# Tuning a nanobody against a Rieske domain-containing protein

The target is a Rieske domain-containing protein: MTDWIRVCATSDLLPGEFQVAFDGDTAIAVFNIDGSLYAVEDICTHDGGELAGGPIEGFEVECPRHGAKFDLRTGEALCAPAYVPIAKFPVKIENDQVWTRDDR

The starting nanobody, numbered sequentially rather than by an antibody scheme: QVQLQESGGGLVQAGGSLRLSCTTSGFTSSIHNVSWFRQAPGEEREFVGAIRYKTGRTYYADSVKGRFTISRDNAKNTFYLQMNSLKTEDTAVYYCAAKERSPYGYYYKRYWGQGTQVTVSS

In silico complex, binder last:
């Protein structure tokens, strides 16, 4: 049983933005894409560095170092040099706060 | 081989400060973060905070936010946990840990130090 962790107030996560929170030592990035929230592990599976902060196009985030792209809806790696998907996590809004958890 | 060793624990009065050190060796570029955890007797290990290895960005549990600060000294291969405004509830064994992605990207490996005791008296 995993507890929900608070990420931020909804007012601190506007469309096109992201926020990172830790559930234990799991880094979770929550993205706001046109009003919808998506939570994924904040690790590029190519090089282990931070994924959040790279370019976003539609539902795709691009690793800022080597150009690997991931689908924020599914966690799938979309192009080389990444081949391993990133983990996807649940996200919700409750009482004007954004919540997520490592439900693995 | 990756190794971590904590030091700097001890007895301190409530309201006081203490700085823990985590001396490391064998780190590679596959290390993602260095984290601090703590464990009080009869309790589960609790996340305290983390530093992202490549960027130095830090994150903290709500219970310590504003009181604890993580930093690093790359020349000494050492990470620090500065603990201010200590409370009796902060009494625990403190551990540093490192997490890396495996060489093939399919799983993570976590490495732990042996722990250092922090006791906060009222």

All structures and outcomes here are computed predictions, not laboratory measurements.

## The Asp47 and Asp25 loops

The first mutant combines Lys54Arg and Arg110His. The nanobody's Lys54, in CDR2, hydrogen-bonds to the target's Asp47 backbone and rests against its Gly49, while Arg110, in CDR3, forms a salt bridge with target Asp25.

The mutant is a better predicted binder and becomes the incumbent, the design that further mutants build on. Arg54 keeps the backbone bond and adds a salt bridge to Asp47, despite the target's nearby Arg65, and His110 hydrogen-bonds to Asp25. The new charge pair may help, but either replacement could be responsible.

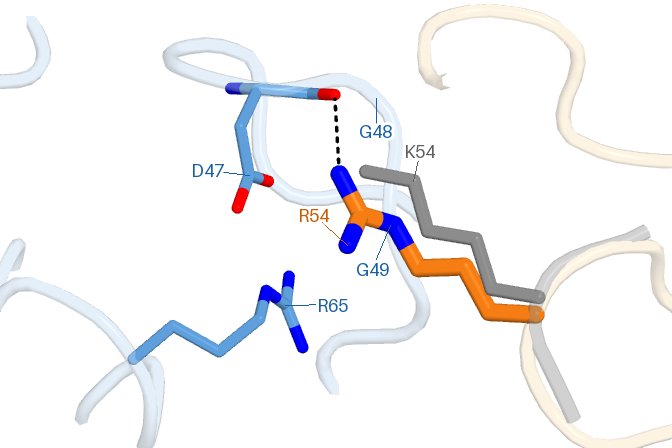
Lys54Arg, with the old side chain gray, the new one orange, and target Asp47, Gly49 and Arg65 blue. In every panel, a dashed line is a polar contact in that particular model; the description keeps to bonds found in a majority of the models.

## The acidic patch at Glu41, Asp42 and Glu50

Arg52Leu and Thr55Asp both alter CDR2. Arg52 lies against target Phe22 and Glu50 and holds Asp42 through a salt bridge and a backbone hydrogen bond. Thr55 hydrogen-bonds to Glu50.

This is a far poorer predicted binder, with no reliable pose. Removing a positive charge and adding a negative one probably suits this acidic patch badly.

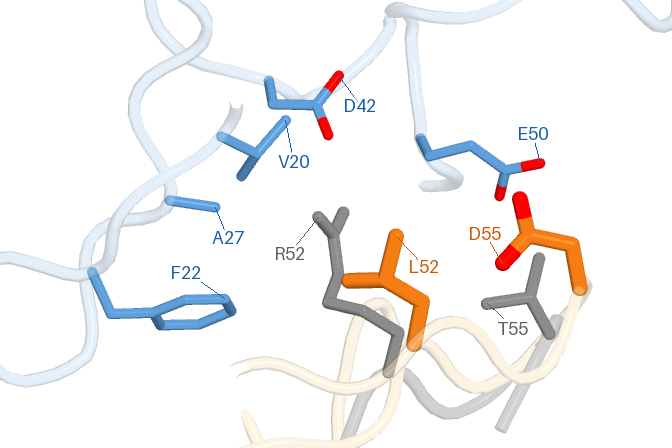
Arg52Leu and Thr55Asp beside target Phe22, Asp42 and Glu50.

In CDR3, Arg101Lys changes a residue touching target Ile43 and Thr45, and Tyr108His changes one that touches Ile43 and hydrogen-bonds to target Glu41.

Predicted binding is about the same, so the incumbent stays. Lys101 meets target Thr45 and His46, and His108 keeps the Glu41 bond, which suggests that both positions tolerate related chemistry.

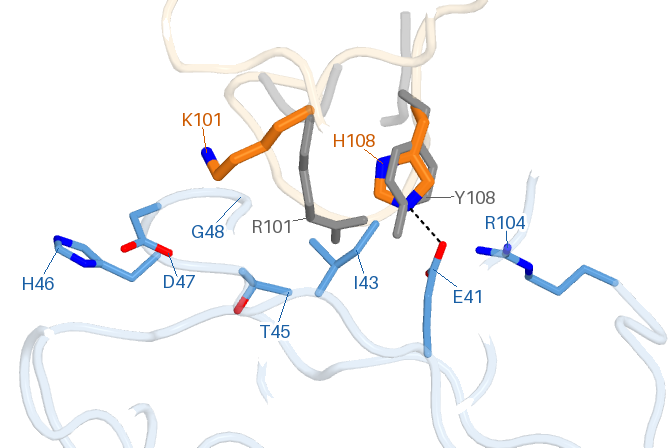
Arg101Lys and Tyr108His near target Glu41, Ile43, Thr45 and His46.

## Around Phe22 and Asp25

Tyr59Phe comes paired with Lys99Leu. Tyr59, in CDR2, covers target Val20 and Phe22. Lys99, in CDR3, forms salt bridges with target Asp25 and Glu41 and hydrogen-bonds to Thr26 and the Asp25 backbone.

The pair makes a much poorer predicted binder that cannot be placed with confidence. Leucine is the likelier cause, since its side chain can make none of lysine's polar contacts.

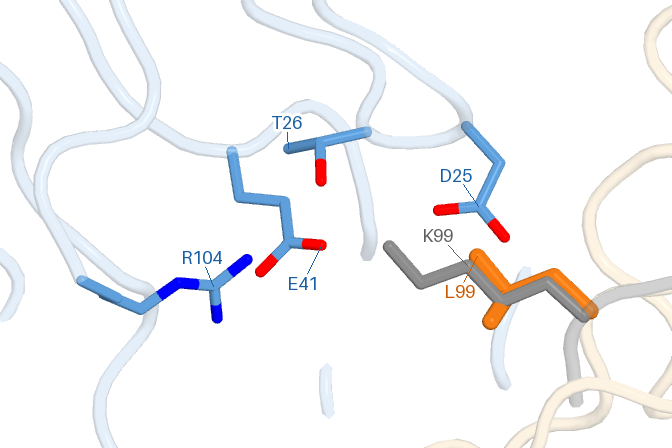
Lys99Leu, overlaid on the incumbent's pose, with target Asp25, Thr26 and Glu41.

The next mutant carries Asn33Arg and Arg52His. Asn33, in CDR1, touches the target's Phe22 and hydrogen-bonds to its Asp25 backbone, while Arg52 pairs with its Asp42.

The result is a far poorer predicted binder, and its pose is uncertain. Histidine is shorter than arginine and mostly neutral, so it may lose Asp42, while arginine may overfill position 33.

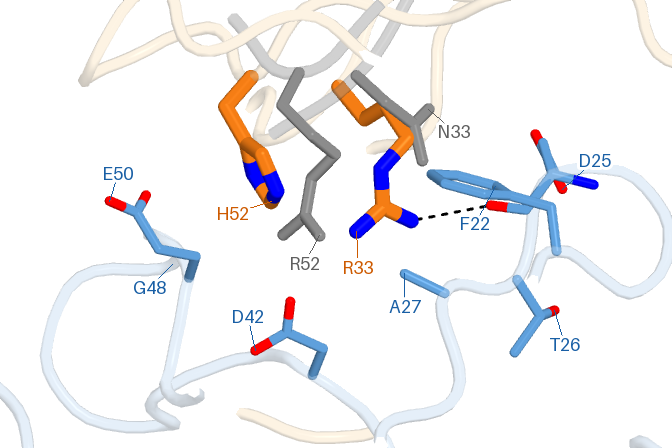
Arg52His and Asn33Arg among target Phe22, Asp25, Asp42 and Glu50.

Ser35Lys and Lys99Arg both face target Asp25, which Ser35 of CDR1 only grazes and Lys99 holds in a salt bridge.

This mutant is a much poorer predicted binder, with no dependable structure for the complex. Positive charge near Asp25 is apparently not enough: the longer residue at 35 or the broader tip at 99 may not fit.

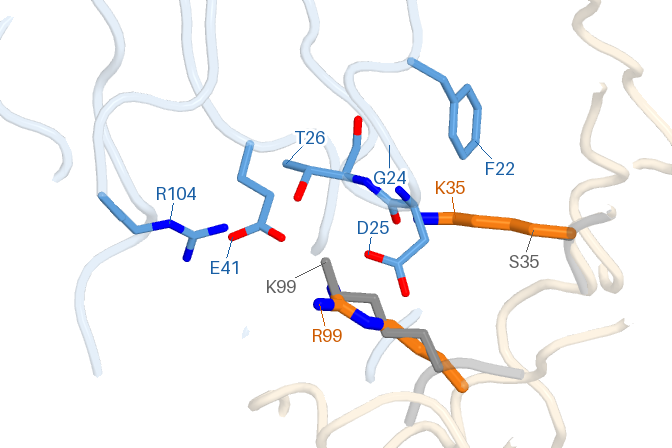
Lys99Arg and Ser35Lys on the incumbent's pose, near target Phe22, Asp25 and Glu41.

## The stretch from Asp42 to Glu50

Thr55Gln and Arg57Tyr replace two CDR2 partners of target Glu50. Thr55 offers it a hydrogen bond and Arg57 a salt bridge.

Together they give a far poorer predicted binder, whose contacts cannot be read reliably. Tyrosine cannot supply the lost charge, and glutamine may be too long to reproduce threonine's bond.

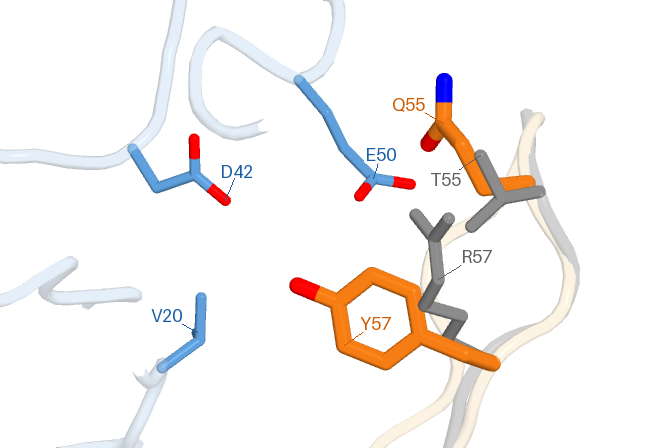
Thr55Gln and Arg57Tyr, laid onto the incumbent's pose, with target Val20, Asp42 and Glu50.

Arg54Tyr changes the residue paired with target Asp47, while Tyr106Val shortens a CDR3 side chain that leans on target Val84.

The mutant is an equally good predicted binder, or nearly so, and is not carried forward. Tyr54 keeps the bond to the Asp47 backbone and touches target Gly49, while Val106 makes no lasting contact. Neither the Asp47 salt bridge nor the Val84 contact seems essential.

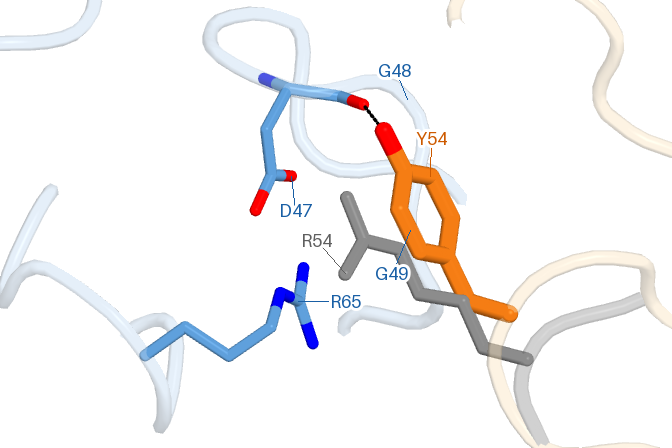
Arg54Tyr beside target Asp47, Gly49 and Arg65.

With Arg52Lys and His110Gln, the contacts at stake are Arg52's hold on target Asp42, Phe22 and Glu50, and His110's hydrogen bond to target Asp25.

Although the positive charge at 52 is preserved, this is a much poorer predicted binder with no trustworthy pose. The site may need arginine's flat guanidinium group, which can pack and hydrogen-bond at once, though Gln110 could share the blame.

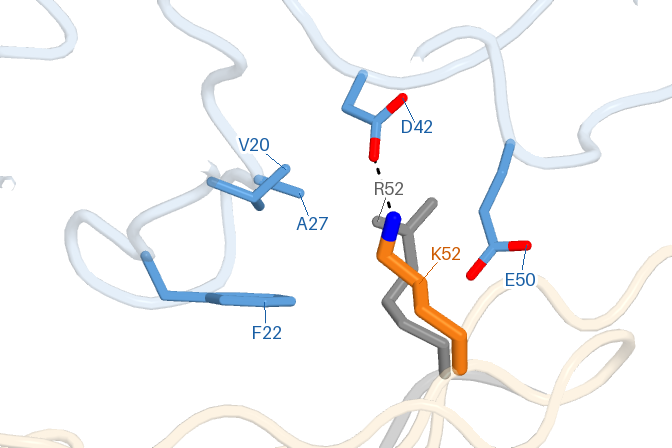
Arg52Lys with target Phe22, Asp42 and Glu50.

## The Val20 and Phe22 strand and its acidic neighbors

Ala50Phe enlarges a small CDR2 residue that sits against target Phe22. Its companion, Lys99Tyr, replaces the lysine bridging target Asp25 and Glu41.

A far poorer predicted binder results, and no placement is convincing. The ring at 50 may crowd Phe22, and the one at 99 offers the acids no countercharge.

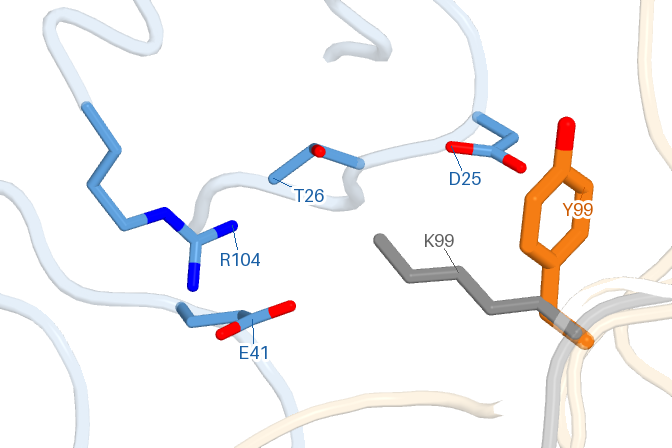
Lys99Tyr, superimposed on the incumbent's pose, near target Asp25, Thr26 and Glu41.

Tyr59Phe returns, now with His110Asn. Tyr59 lies over target Val20 and Phe22, and His110 hydrogen-bonds to target Asp25.

This one is a poorer predicted binder. Phe59 keeps both hydrophobic contacts, whereas Asn110 hardly reaches Asp25. That points toward the lost hydrogen bond, although tyrosine's missing hydroxyl may also matter.

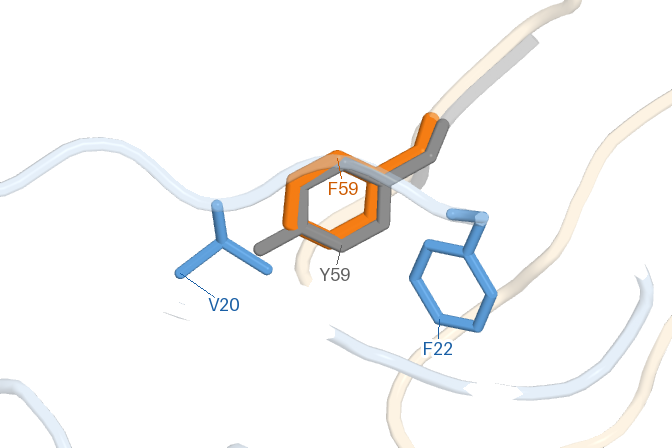
Tyr59Phe against target Val20 and Phe22.

Arg54Trp and Arg57Tyr put aromatic rings in place of the arginines that pair with target Asp47 and Glu50, respectively.

The mutant is a far poorer predicted binder and lacks a reliable pose. Position 54 has accepted tyrosine, and both mutants carrying Arg57Tyr fare badly, so suspicion falls on losing the Glu50 salt bridge. Tryptophan's bulk remains another possibility.

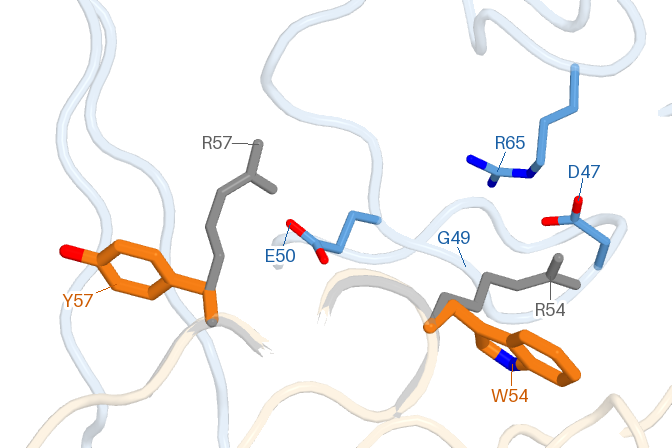
Arg54Trp and Arg57Tyr on the incumbent's pose, with target Asp47, Glu50 and Arg65.

Next come Thr55Lys and Lys99His. Thr55 hydrogen-bonds to target Glu50, and Lys99 engages target Asp25, Thr26 and Glu41.

They yield a much poorer predicted binder of uncertain orientation. Histidine probably lacks the reach and charge of Lys99, and lysine may be too large for position 55 even with an acid nearby.

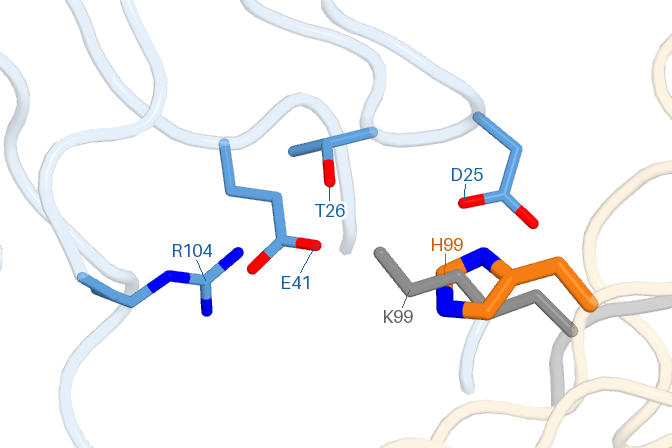
Lys99His near target Asp25, Thr26 and Glu41.

Ser29Met alters a CDR1 residue that just brushes target Asp47, and Tyr59Ile replaces the ring over target Val20 and Phe22.

The combination is a poorer predicted binder. Met29 stays peripheral and Ile59 still touches both partners, but the nanobody's Asn33 loses its bond to the target's Asp25 backbone, and framework Phe47 loses contact with target Gly24. A branched side chain at 59 may seat this face differently from a flat ring.

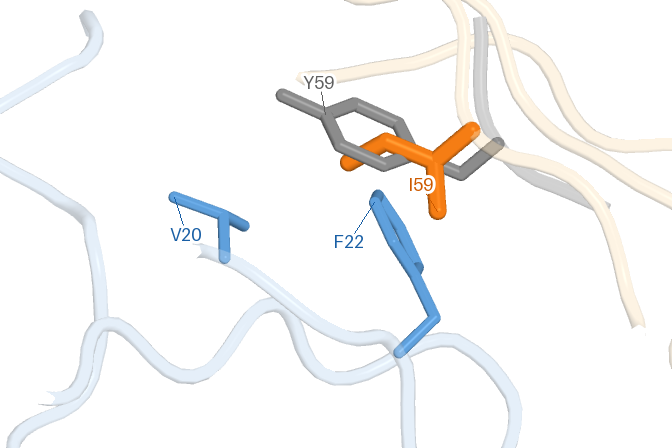
Tyr59Ile beside target Val20 and Phe22.

## Charge pairs in CDR3 and CDR2

Tyr108Glu and His110Lys sit close together in CDR3. Tyr108 hydrogen-bonds to the target's Glu41 and touches its Ile43, while His110 hydrogen-bonds to its Asp25.

This mutant is a better predicted binder, and both replacements join Arg54 in the new incumbent. Lys110 lies against Asp25 and forms a salt bridge with it, and the nanobody's Tyr104 gains packing and a backbone-to-backbone hydrogen bond with target His46. These gains may outweigh two apparent costs: Glu108 sits near the like-charged Glu41, and Lys99 loses its bridge to that residue. Glu108's own contacts explain no benefit.

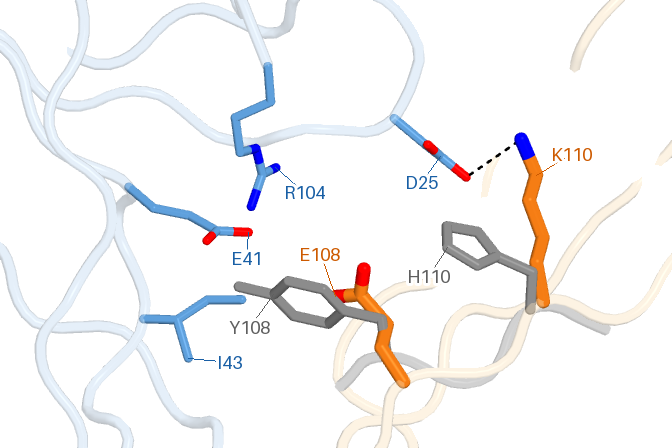
Tyr108Glu and His110Lys with target Asp25, Glu41 and Ile43.

Arg52Leu and Arg57Ser remove the CDR2 charges that pair with target Asp42 and Glu50.

Compared with the new incumbent, this is a far poorer predicted binder. Leu52 retains only target Phe22, and Ser57 has no stable partner. The nanobody's Arg54 leaves target Asp47 for Glu50, a shift that apparently cannot make up for the missing arginines.

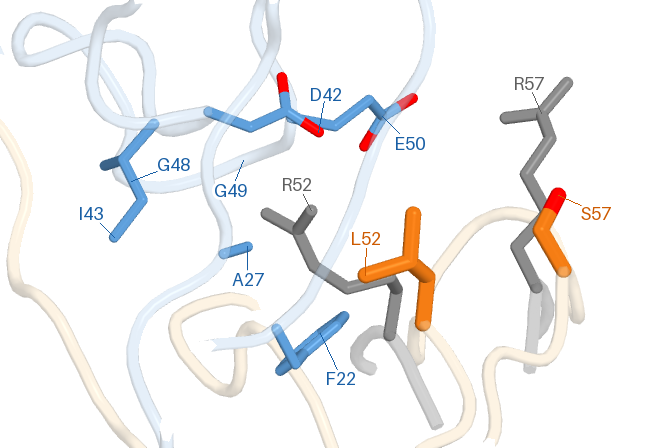
Arg52Leu and Arg57Ser among target Phe22, Asp42 and Glu50.

## CDR1 and CDR3 around Asp25

Asn33Thr and Ser35Thr place two threonines in CDR1. In the incumbent, Asn33 hydrogen-bonds to the backbone of target Asp25, a residue that Ser35 scarcely contacts.

The mutant is a better predicted binder and takes over as incumbent. Thr33 gives up the hydrogen bond and rests on target Phe22, while Thr35 settles against Asp25. Compact, branched side chains probably fill this space more snugly, though the two contributions cannot be separated.

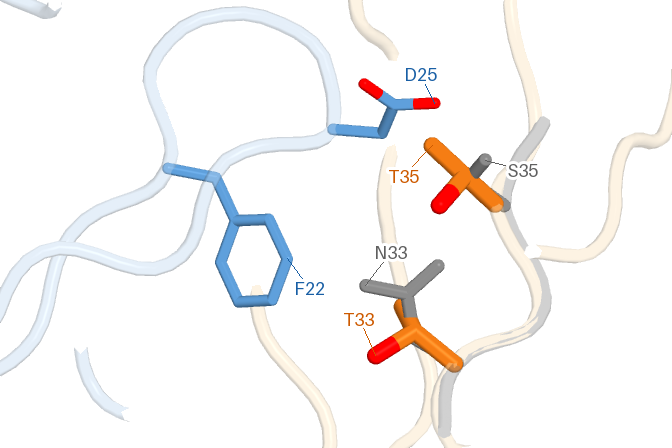
Asn33Thr and Ser35Thr beside target Phe22 and Asp25.

Gly105Val and Lys110Tyr both change CDR3. Gly105 makes a backbone-to-backbone hydrogen bond with target Thr45, and Lys110 pairs with target Asp25.

This is a much poorer predicted binder with no dependable pose, so the incumbent stands. Valine may disfavor a loop shape that glycine allows, and tyrosine cannot form the salt bridge.

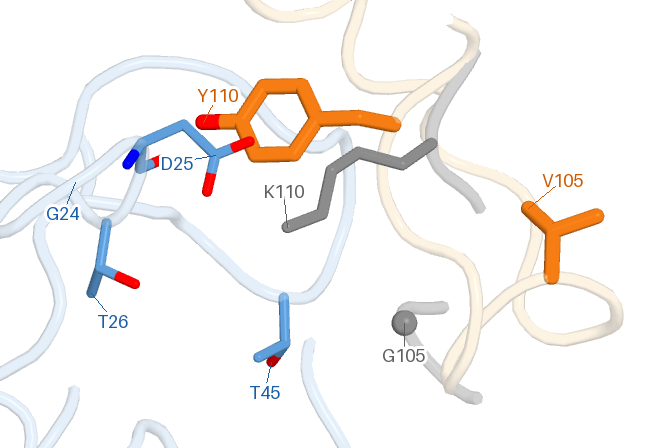
Lys110Tyr and Gly105Val, overlaid on the incumbent's pose, near target Asp25 and Thr45.

## The whole interface

The best design carries Asn33Thr, Ser35Thr, Lys54Arg, Tyr108Glu and Arg110Lys. It is a far better predicted binder than the start, with a confidently modelled interface: QVQLQESGGGLVQAGGSLRLSCTTSGFTSSIHTVTWFRQAPGEEREFVGAIRYRTGRTYYADSVKGRFTISRDNAKNTFYLQMNSLKTEDTAVYYCAAKERSPYGYYEKKYWGQGTQVTVSS

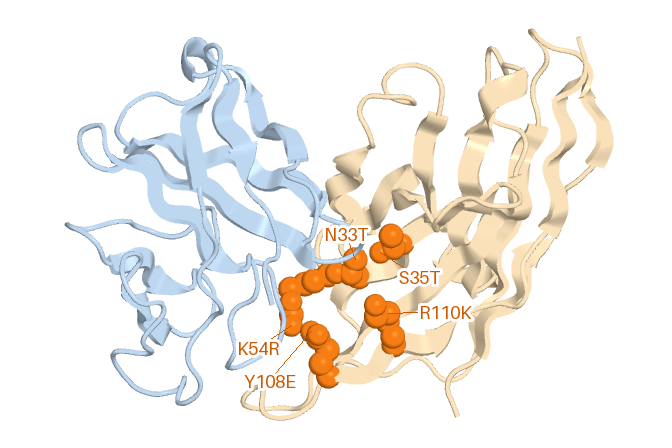
The final complex, with the target pale blue, the nanobody pale orange, and side chains that differ from the start as orange spheres.

The predictions favor a binder that meets this target's acids with well-fitted positive side chains: Arg52 for Asp42, Arg57 for Glu50, and Lys99 and Lys110 for Asp25. Every mutant that replaces Arg52, Arg57 or Lys99 is a far poorer predicted binder, although paired replacements leave each position's share an inference.

Around target Phe22 and Asp25, the models prefer compact binder residues (Thr33, Thr35 and Ala50), with Tyr59 covering target Val20 and Phe22. They also favor keeping Thr55 for its hydrogen bond and Gly105 where the two backbones meet. Binder positions 54, 101, 106 and 108 appear more forgiving.

The changes to avoid, by these predictions, are neutralizing the key basic residues, adding an acid beside target Glu50, and putting bulk at the compact positions. Even swaps between lysine and arginine look risky at 52 and 99, where shape seems to matter along with charge.